# A nanobody against a gamma-butyrobetaine hydroxylase-like domain

The target is a Chloroflexota protein containing a gamma-butyrobetaine hydroxylase-like N-terminal domain, and the sequence shown may be just one domain of it. The site consists mainly of beta strands, with adjoining loops and a tryptophan from a helix.

Target sequence: MNLKELPQKITLNKKEQHLEIAWQDGHLSQYPFSLLRAACPCATCRGGHENMRSEPDPLVFDMTLADSPATQVEQVEMAGQYAITIHFQDGHHYGIYTWHFLRLLCPCPSCRSRVQGE

Starting nanobody: QVKLEESGGGLVQAGGSLRLSCAASERLSDNISMAWFRQAPGAEREFVAVIAFIPEMIYYADSVKGRFTISRDNAKVTVYLQMNNLKREDTAVYFCAVNLKALLTDNERLYNYWGQGTQVTVSS

Here is the predicted structure of the unmutated complex.
Amino acid sequence: MNLKELPQKITLNKKEQHLEIAWQDGHLSQYPFSLLRAACPCATCRGGHENMRSEPDPLVFDMTLADSPATQVEQVEMAGQYAITIHFQDGHHYGIYTWHFLRLLCPCPSCRSRVQGE
Amino acid sequence: QVKLEESGGGLVQAGGSLRLSCAASERLSDNISMAWFRQAPGAEREFVAVIAFIPEMIYYADSVKGRFTISRDNAKVTVYLQMNNLKREDTAVYFCAVNLKALLTDNERLYNYWGQGTQVTVSS
């Protein structure tokens, strides 16, 4: 299958406020909690039903969210074998973050350049 | 029901290493997480580390990050806690716990099954 969208290891770091994914292709992605909240794929966070997409809104990379319970991660849960849900301290837990979604959300310069060229 | 058995505890000098094991009495599904907690005398039980299996997902308490490593064997029956550079404050009874929803959480109330614990004592 597509190794660049298959996680090998996921590490939650609440102190540094990021989620790290080592992908099976050897790439490392590091996601600030604020980015994960800004990009939440649930209908409410997307601003309504008309914005249904399996990929992150590229505008999330330009957003700045204040540090609040809404951007603090409480826990992480597997959703099947293809995604995670992220539970934020404000109780929000409705987004399904698929591996495909997370791979496209990687904020590193290399991945940002590839998505922009697509 | 499911029984968890910890082993590998003992007495060790500060700076030393120990490896704890937690074995389940029966094969558990891959949709679980397994954690270590510890309780020092007179203290409340505190979170140490948790691992979920496929994909591997890990979360460490700040006090042990960089010194402790949680891992599993390929048969997915046994979880280990490799403890390096041990300090006197690591002295505690160490408990293994299982969460049946594969939660990566430090909330002890969300763990369904618990072992009886194994003593780790770090001396100077």
């Amino acid at each position: 299958m597509n190794l660049k969208e298959l996680p090998q290891k996921i590490t939650l770091n609440k102190k540094e406020q990021h989620l790290e994914i080592a992908w099976q292709d050897g790439h490392l992605s590091q996601y600030p909690f604020s980015l994960l909240r800004a990009a939440c794929p649930c209908a409410t966070c997307r601003g309504g039903h008309e914005n249904m997409r399996s990929e992150p809104d590229p505008l999330v990379f330009d957003m700045t969210l204040a540090d609040s319970p809404a951007t603090q991660v409480e826990q992480v849960e597997m959703a099947g074998q293809y995604a995670i849900t992220i539970h934020f301290q404000d109780g929000h837990h409705y987004g399904i973050y698929t591996w495909h979604f997370l791979r496209l959300l990687c904020p590193c310069p290399s991945c940002r350049s590839r998505v922009q060229g697509e | 029901q499911v029984k968890l058995e910890e082993s590998g505890g003992g007495l060790v000098q500060a700076g030393g290493s120990l490896r704890l094991s937690c074995a389940a009495s029966e094969r558990l599904s891959d949709n679980i997480s397994m954690a270590w907690f510890r309780q020092a005398p007179g203290a409340e039980r505190e979170f140490v580390a948790v691992i979920a299996f496929i994909p591997e997902m890990i979360y460490y308490a700040d006090s042990v990050k960089g010194r402790f490593t949680i891992s599993r064997d390929n048969a997915k029956v046994t979880v280990y806690l490799q403890m390096n550079n041990l300090k006197r404050e690591d002295t505690a009874v160490y408990f293994c716990a299982v969460n049946l929803k594969a939660l990566l959480t430090d909330n002890e109330r969300l763990y369904n099954y618990w072992g009886q614990g194994t003593q780790v004592t770090v001396s100077s």

Residues are numbered sequentially along each chain, without an antibody numbering scheme. Nothing here is measured experimentally: both the structures and the effects on binding are computational predictions. Each mutant is built from, and compared with, the best design so far. Mutations are always in the nanobody, mostly in its binding loops CDR2 and CDR3.

## The loops along the target's strands

Ile58 in CDR2 rests against target Lys9, and its backbone hydrogen-bonds to that of target Ile10 and Leu12. What does leucine in place of Ile58 do?

Prediction: The mutation is computed to be favorable, and this mutant becomes the best design so far. Leucine keeps the same contacts, while binder Glu56 loses its salt bridge to target Lys9. The contacts do not explain the gain.

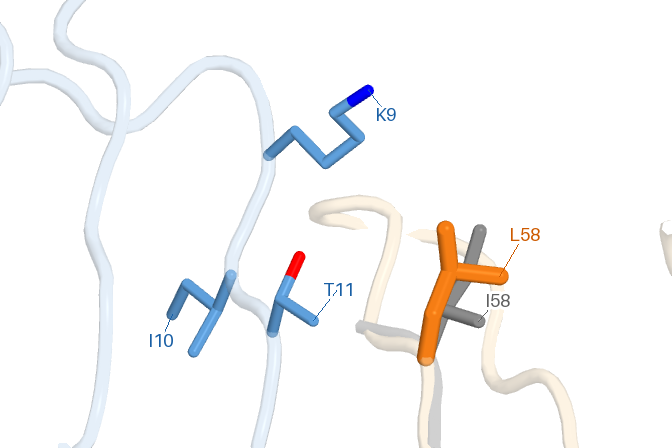
Leucine in place of Ile58 beside target Lys9, Ile10 and Thr11, with the old side chain gray, the new one orange and target residues blue. Only one of the repeated predictions is pictured each time, with dashes for its possible hydrogen bonds; the text follows the consensus of the predictions, so the two can differ.

Asp106 in CDR3 forms a salt bridge with target Lys14. How does phenylalanine in place of Asp106 fare?

Prediction: It is strongly disfavored by the calculation, and Asp106 stays. No reliable binding pose emerges. The likely cost is leaving the lysine's positive charge facing a bulky, neutral ring instead of a carboxylate.

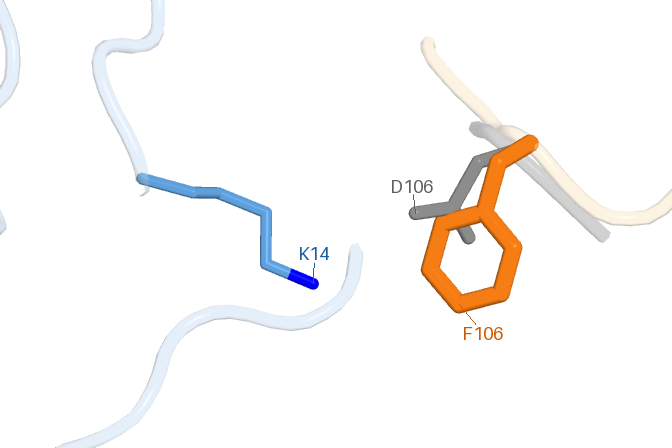
Phenylalanine in place of Asp106, with target Lys14.

Pro55 sits against a hydrophobic patch of target Pro7, Ile10, Met78 and Trp99. What follows from isoleucine in place of Pro55?

Prediction: Computed binding is about the same, so the mutation is not kept. Isoleucine touches the same residues, while binder Ile54 reaches target Gln81 and binder Met57 reaches target Val76. The patch apparently accepts either nonpolar side chain.

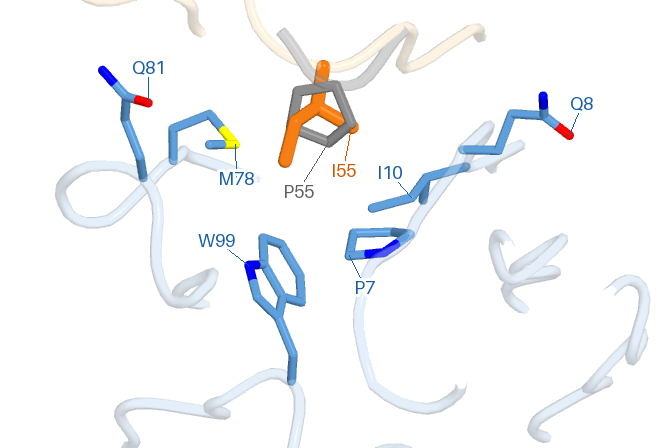
Isoleucine in place of Pro55, with target Pro7, Ile10, Met78 and Trp99.

Now combine isoleucine in place of Pro55, isoleucine in place of Leu58 and serine in place of Ala102. Pro55 lies on the hydrophobic patch, Leu58 pairs with the target's Ile10–Leu12 strand, and Ala102 in CDR3 only grazes target Val76 and Met78. What is the net effect?

Prediction: The combination is predicted to improve binding, and all three mutations are carried forward. Ser102 lies against target Met78 and makes a backbone hydrogen bond with it. Ile55 covers target Pro7, Met78 and Trp99, while Ile58 keeps the strand pairing without packing on target Lys9. The Glu56 salt bridge returns, and binder Ile54 meets target Gln81. Better anchoring of CDR3 is a plausible cause, but serine is never tested as the sole change from alanine.

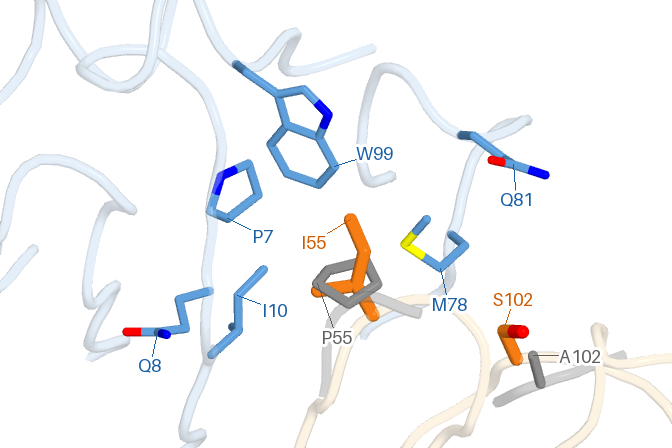
Isoleucine in place of Pro55 and serine in place of Ala102, with target Pro7, Met78, Gln81 and Trp99.

## Around target Leu12 and Met78

Leu104 touches target Leu12 and shares a backbone hydrogen bond with target Val76. What happens with tryptophan in place of Leu104?

Prediction: This is computed to be highly unfavorable, and leucine is retained. The mutant has no dependable pose on the target. The indole ring is probably too large for a spot where the two backbones must approach closely.

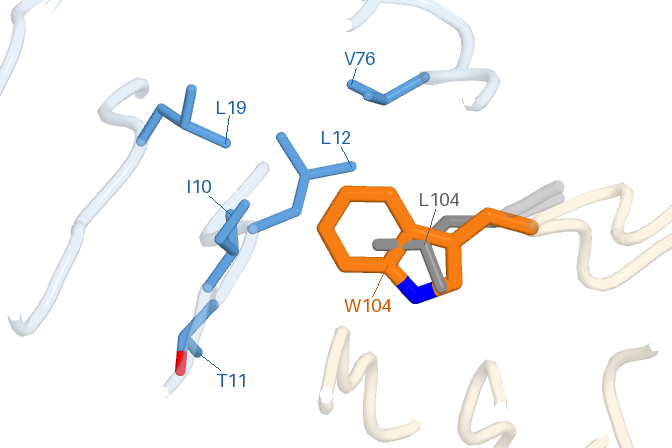
Tryptophan in place of Leu104, with target Ile10, Leu12, Leu19 and Val76.

Ile55 contacts target Pro7, Met78 and Trp99. How does its isomer compare, with leucine in place of Ile55?

Prediction: Leucine is predicted to impair binding greatly and is dropped. It keeps those contacts and adds target Ile10, but in CDR3, Ser102 loses its hydrogen bond to target Met78 and Leu103 loses touch with target Gln75. Proline and isoleucine both restrict the backbone more than leucine and carry their bulk closer to it, so shape may matter as much as hydrophobicity.

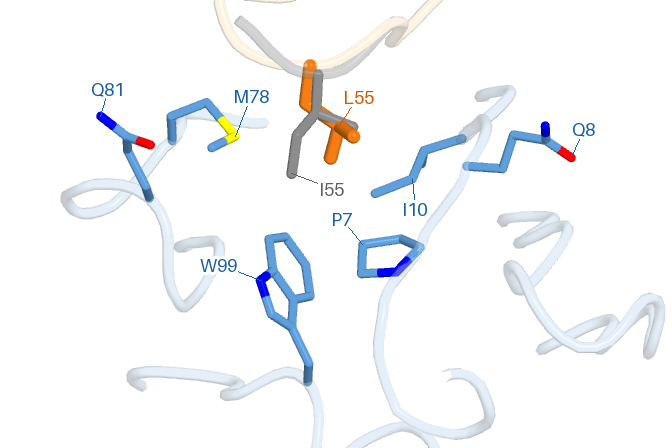
Leucine in place of Ile55, with target Pro7, Ile10, Met78 and Trp99.

Ser102 lies against target Met78 and bonds to its backbone. What does threonine in place of Ser102 change?

Prediction: The calculation finds little difference, and serine stays. Threonine preserves both interactions, and binder Ile54 also reaches target Met78. There seems to be room for the added methyl group, but no clear reward.

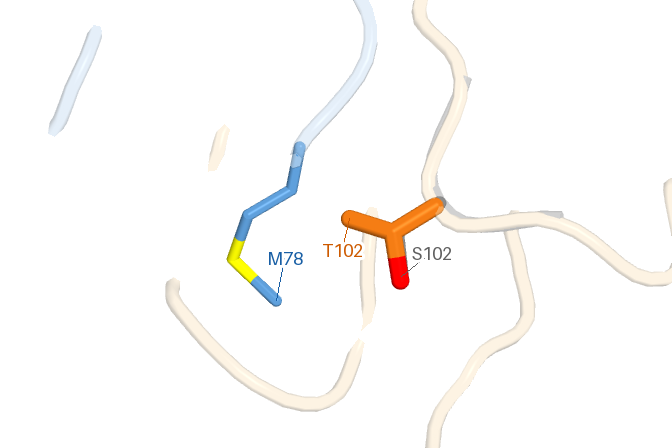
Threonine in place of Ser102, with target Met78.

At that same contact with target Met78, what is the effect of glycine in place of Ser102?

Prediction: The calculation strongly disfavors glycine, so it is not adopted. It merely brushes target Val76, with neither the packing nor the hydrogen bond to Met78, although binder Met57 gains contact with target Val76. The lost bond belongs to the backbone, which suggests that a side chain here helps hold the loop in position.

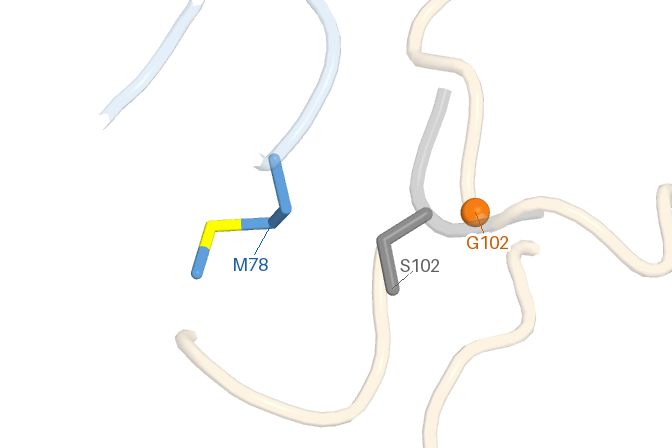
Glycine in place of Ser102, with target Met78.

Ile54 touches target Gln81, Ser102 engages target Met78, and Thr105 both rests on and hydrogen-bonds to target Gln75. What comes of proline in place of Ile54, arginine in place of Ser102 and asparagine in place of Thr105?

Prediction: Together they are computed to be roughly neutral, and none is kept. Pro54 makes no lasting target contact. Arg102 retains the Met78 interactions and adds a hydrogen bond to the backbone of target Gly80, while Asn105 engages Gln75 as threonine does. Gains and losses may cancel.

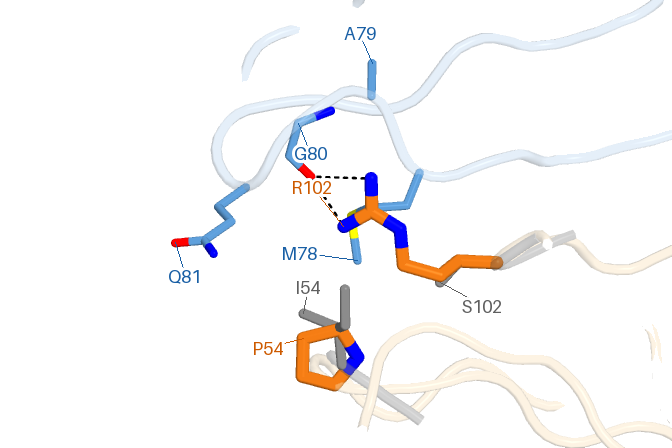
Arginine in place of Ser102 and proline in place of Ile54, with target Met78, Gly80 and Gln81.

## CDR2 and its CDR3 neighbors

Ile54 rests against Gln81 in a target loop. How does glutamine in place of Ile54 perform?

Prediction: It is computed to be unfavorable, and isoleucine remains. Glutamine still touches Gln81, but binder Ser102 loses its bond to target Met78 and binder Leu103 leaves target Gln75. The effect may therefore be indirect, through the seating of CDR3.

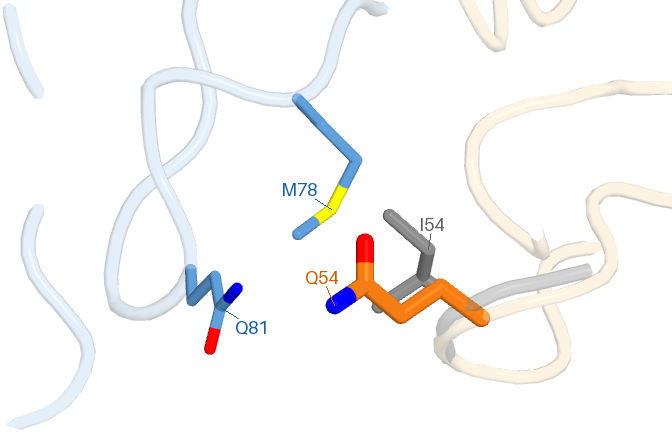
Glutamine in place of Ile54, with target Met78 and Gln81.

Met57 lies against target Ile10 and Met78. What about tyrosine in place of Met57?

Prediction: A large impairment of binding is predicted, so methionine stays. The calculation cannot place this mutant with confidence. A flexible methionine can adapt to the nonpolar space between the target's strands, whereas a rigid ring with a polar tip probably cannot.

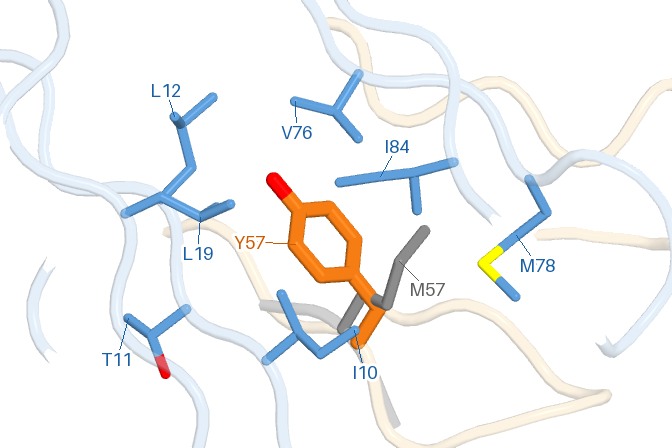
Tyrosine in place of Met57, with target Ile10, Leu12, Val76, Met78 and Ile84.

Tyr59 contacts target Leu12 and Lys14, Leu103 contacts target Gln75 and Glu77, and Leu104 touches target Leu12 while bonding to target Val76. What results from asparagine in place of Tyr59, phenylalanine in place of Leu103 and valine in place of Leu104?

Prediction: The set is disfavored by the calculation and set aside. Phe103 adds target His87, and binder Ile54 and Met57 gain packing. However, Asn59 no longer reaches Lys14, Val104 keeps its backbone bond but loses Leu12, and binder Ser102 loses its bond to target Met78. The shorter side chains may leave gaps, though no single mutation can be blamed.

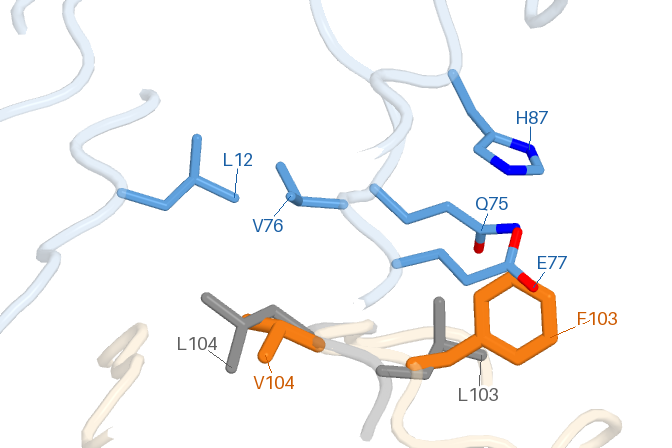
Phenylalanine in place of Leu103 and valine in place of Leu104, with target Leu12, Gln75, Val76, Glu77 and His87.

Ile55 covers the patch around target Trp99, Tyr59 meets target Leu12 and Lys14, and Leu110 in CDR3 hardly reaches target Gln75. What do glutamate in place of Ile55, phenylalanine in place of Tyr59 and phenylalanine in place of Leu110 do together?

Prediction: They are computed to be very unfavorable, and none is retained. No trustworthy complex is found. Burying a charge on the hydrophobic patch is a likely problem, but the other mutations may contribute.

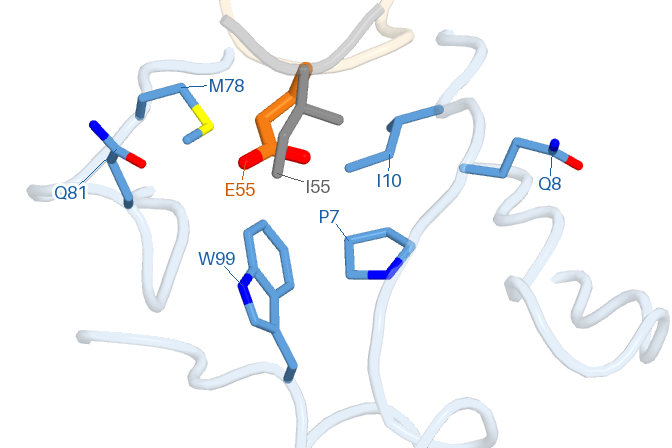
Glutamate in place of Ile55, laid onto the earlier design's pose, with target Pro7, Ile10, Met78 and Trp99.

Ile55 and Tyr59 make those same contacts, and Lys101 in CDR3 skims target Glu77. How does a mutant fare with asparagine in place of Ile55, tryptophan in place of Tyr59 and arginine in place of Lys101?

Prediction: It is predicted to impair binding severely and is discarded. Its pose, too, is uncertain. A polar amide on the nonpolar patch or extra bulk at position 59 could be responsible; this mutant cannot separate them.

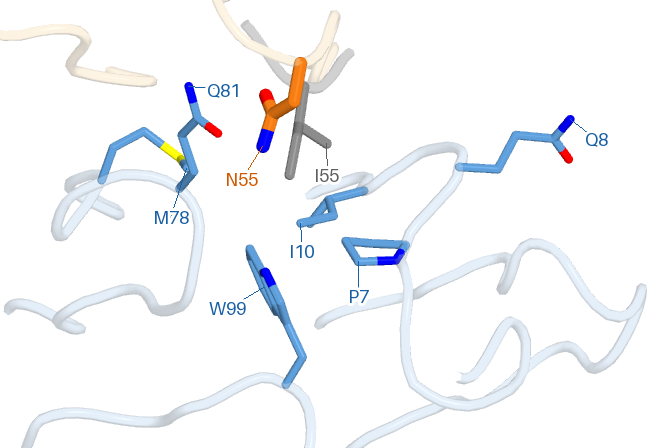
Asparagine in place of Ile55, with target Pro7, Ile10, Met78 and Trp99.

## Side chains along the paired strands

Glu56 lies against target Lys9, forms a salt bridge with it, and bonds to the backbone of target Ile10. What is the effect of isoleucine in place of Glu56?

Prediction: The calculation disfavors it, and glutamate is kept. The packing and backbone bond survive, but the salt bridge is gone. Charge pairing probably helps here, although the earlier Leu58 mutant is favored despite losing this bridge.

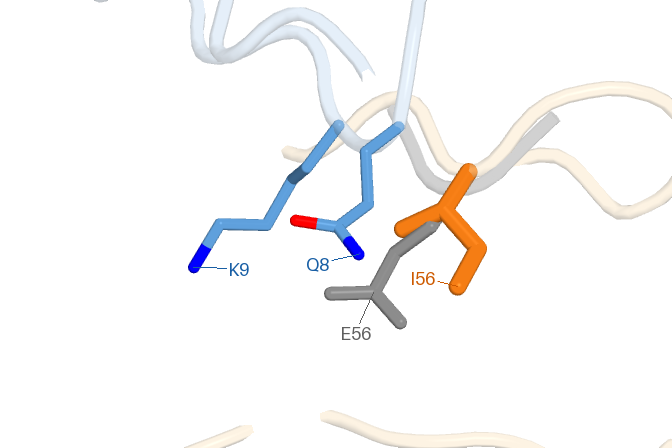
Isoleucine in place of Glu56, with target Gln8 and Lys9.

Ile54 touches target Gln81, Leu104 engages target Leu12 and Val76, and Leu110 is at the fringe of target Gln75. What happens with leucine in place of Ile54, tyrosine in place of Leu104 and tyrosine in place of Leu110?

Prediction: This mutant is strongly disfavored by the calculation and is not carried forward. Leu54 keeps Gln81, Tyr110 packs against Gln75, and Tyr104 adds packing and a hydrogen bond with target Lys14. But CDR2 contacts shift: Ile58 loses its backbone bonds to target Ile10 and Leu12, and Met57 trades target Met78 for Thr11 and Leu12. Given the tryptophan result, a large ring at 104 may be displacing CDR2, though it is not tested alone here.

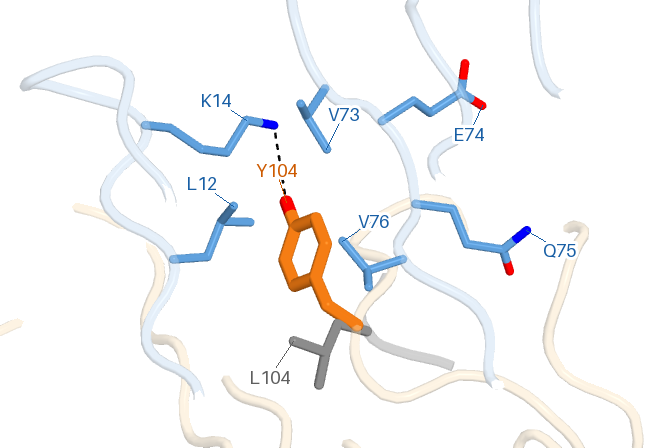
Tyrosine in place of Leu104, with target Leu12, Lys14, Gln75 and Val76.

Tyr59 contacts target Leu12 and Lys14, Ser102 engages target Met78, and Thr105 hydrogen-bonds to target Gln75. What follows from glutamine in place of Tyr59, threonine in place of Ser102 and isoleucine in place of Thr105?

Prediction: The combination is computed to be highly unfavorable, leaving the best design so far unchanged. Gln59 loses Lys14, Ile105 touches Gln75 without a hydrogen bond, and binder Ile55 slips off target Pro7. Thr102 keeps the Met78 interactions and is neutral alone, so suspicion falls on positions 59 and 105.

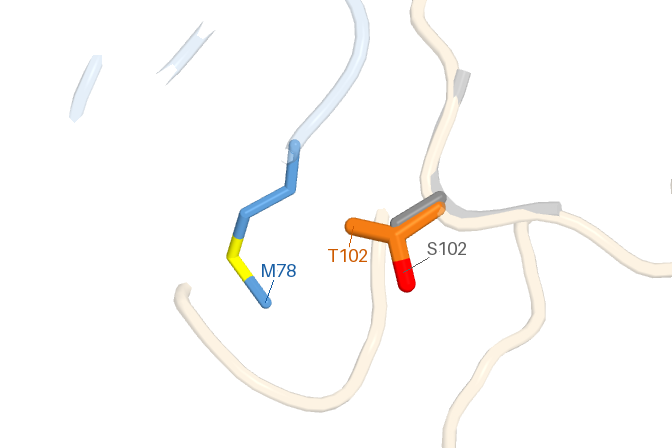
Threonine in place of Ser102, with target Met78.

## The complete interface

The best design overall differs from the start by isoleucine in place of Pro55 and serine in place of Ala102. It is predicted to bind far better than the starting nanobody, and its interface is modelled with confidence.

Final nanobody: QVKLEESGGGLVQAGGSLRLSCAASERLSDNISMAWFRQAPGAEREFVAVIAFIIEMIYYADSVKGRFTISRDNAKVTVYLQMNNLKREDTAVYFCAVNLKSLLTDNERLYNYWGQGTQVTVSS

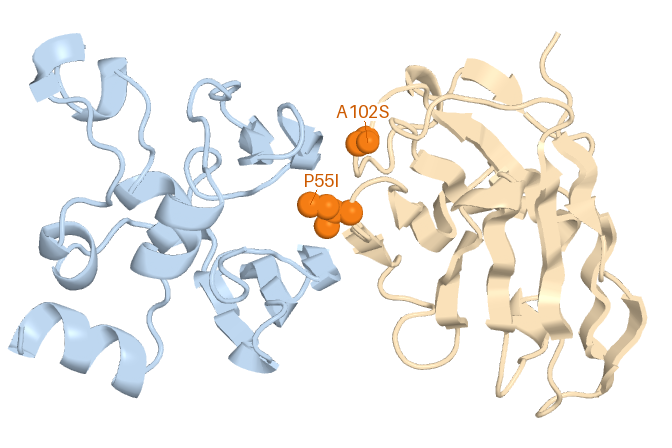
The final complex, with the target pale blue, the nanobody pale orange and the side chains that differ from the start as orange spheres.

The predictions favor a binder that pairs backbone to backbone with two target strands: Glu56 and Ile58 with target Ile10 and Leu12, and Ser102 and Leu104 with target Met78 and Val76.

Around that pairing, they favor closely fitting nonpolar side chains: isoleucine or proline at 55 on the patch around target Trp99, flexible methionine at 57, and leucine at 104 against target Leu12. Position 102 appears to need a side chain, with serine and threonine equivalent. Acidic residues at 56 and 106 complement target Lys9 and Lys14, and Ile54 suits the edge by target Gln81. Tyrosine at 59 and a hydrogen-bonding residue at 105, facing target Gln75, also seem worth keeping, though that evidence comes only from combined mutations.

The calculations argue against aromatic rings at 57, 104 and 106, glycine at 102, glutamine at 54, leucine at 55 and removal of either acidic charge. Polar residues at 55 are suspect as well. Above all, the predictions favor preserving the backbone pairing of both loops over adding side-chain contacts at its expense.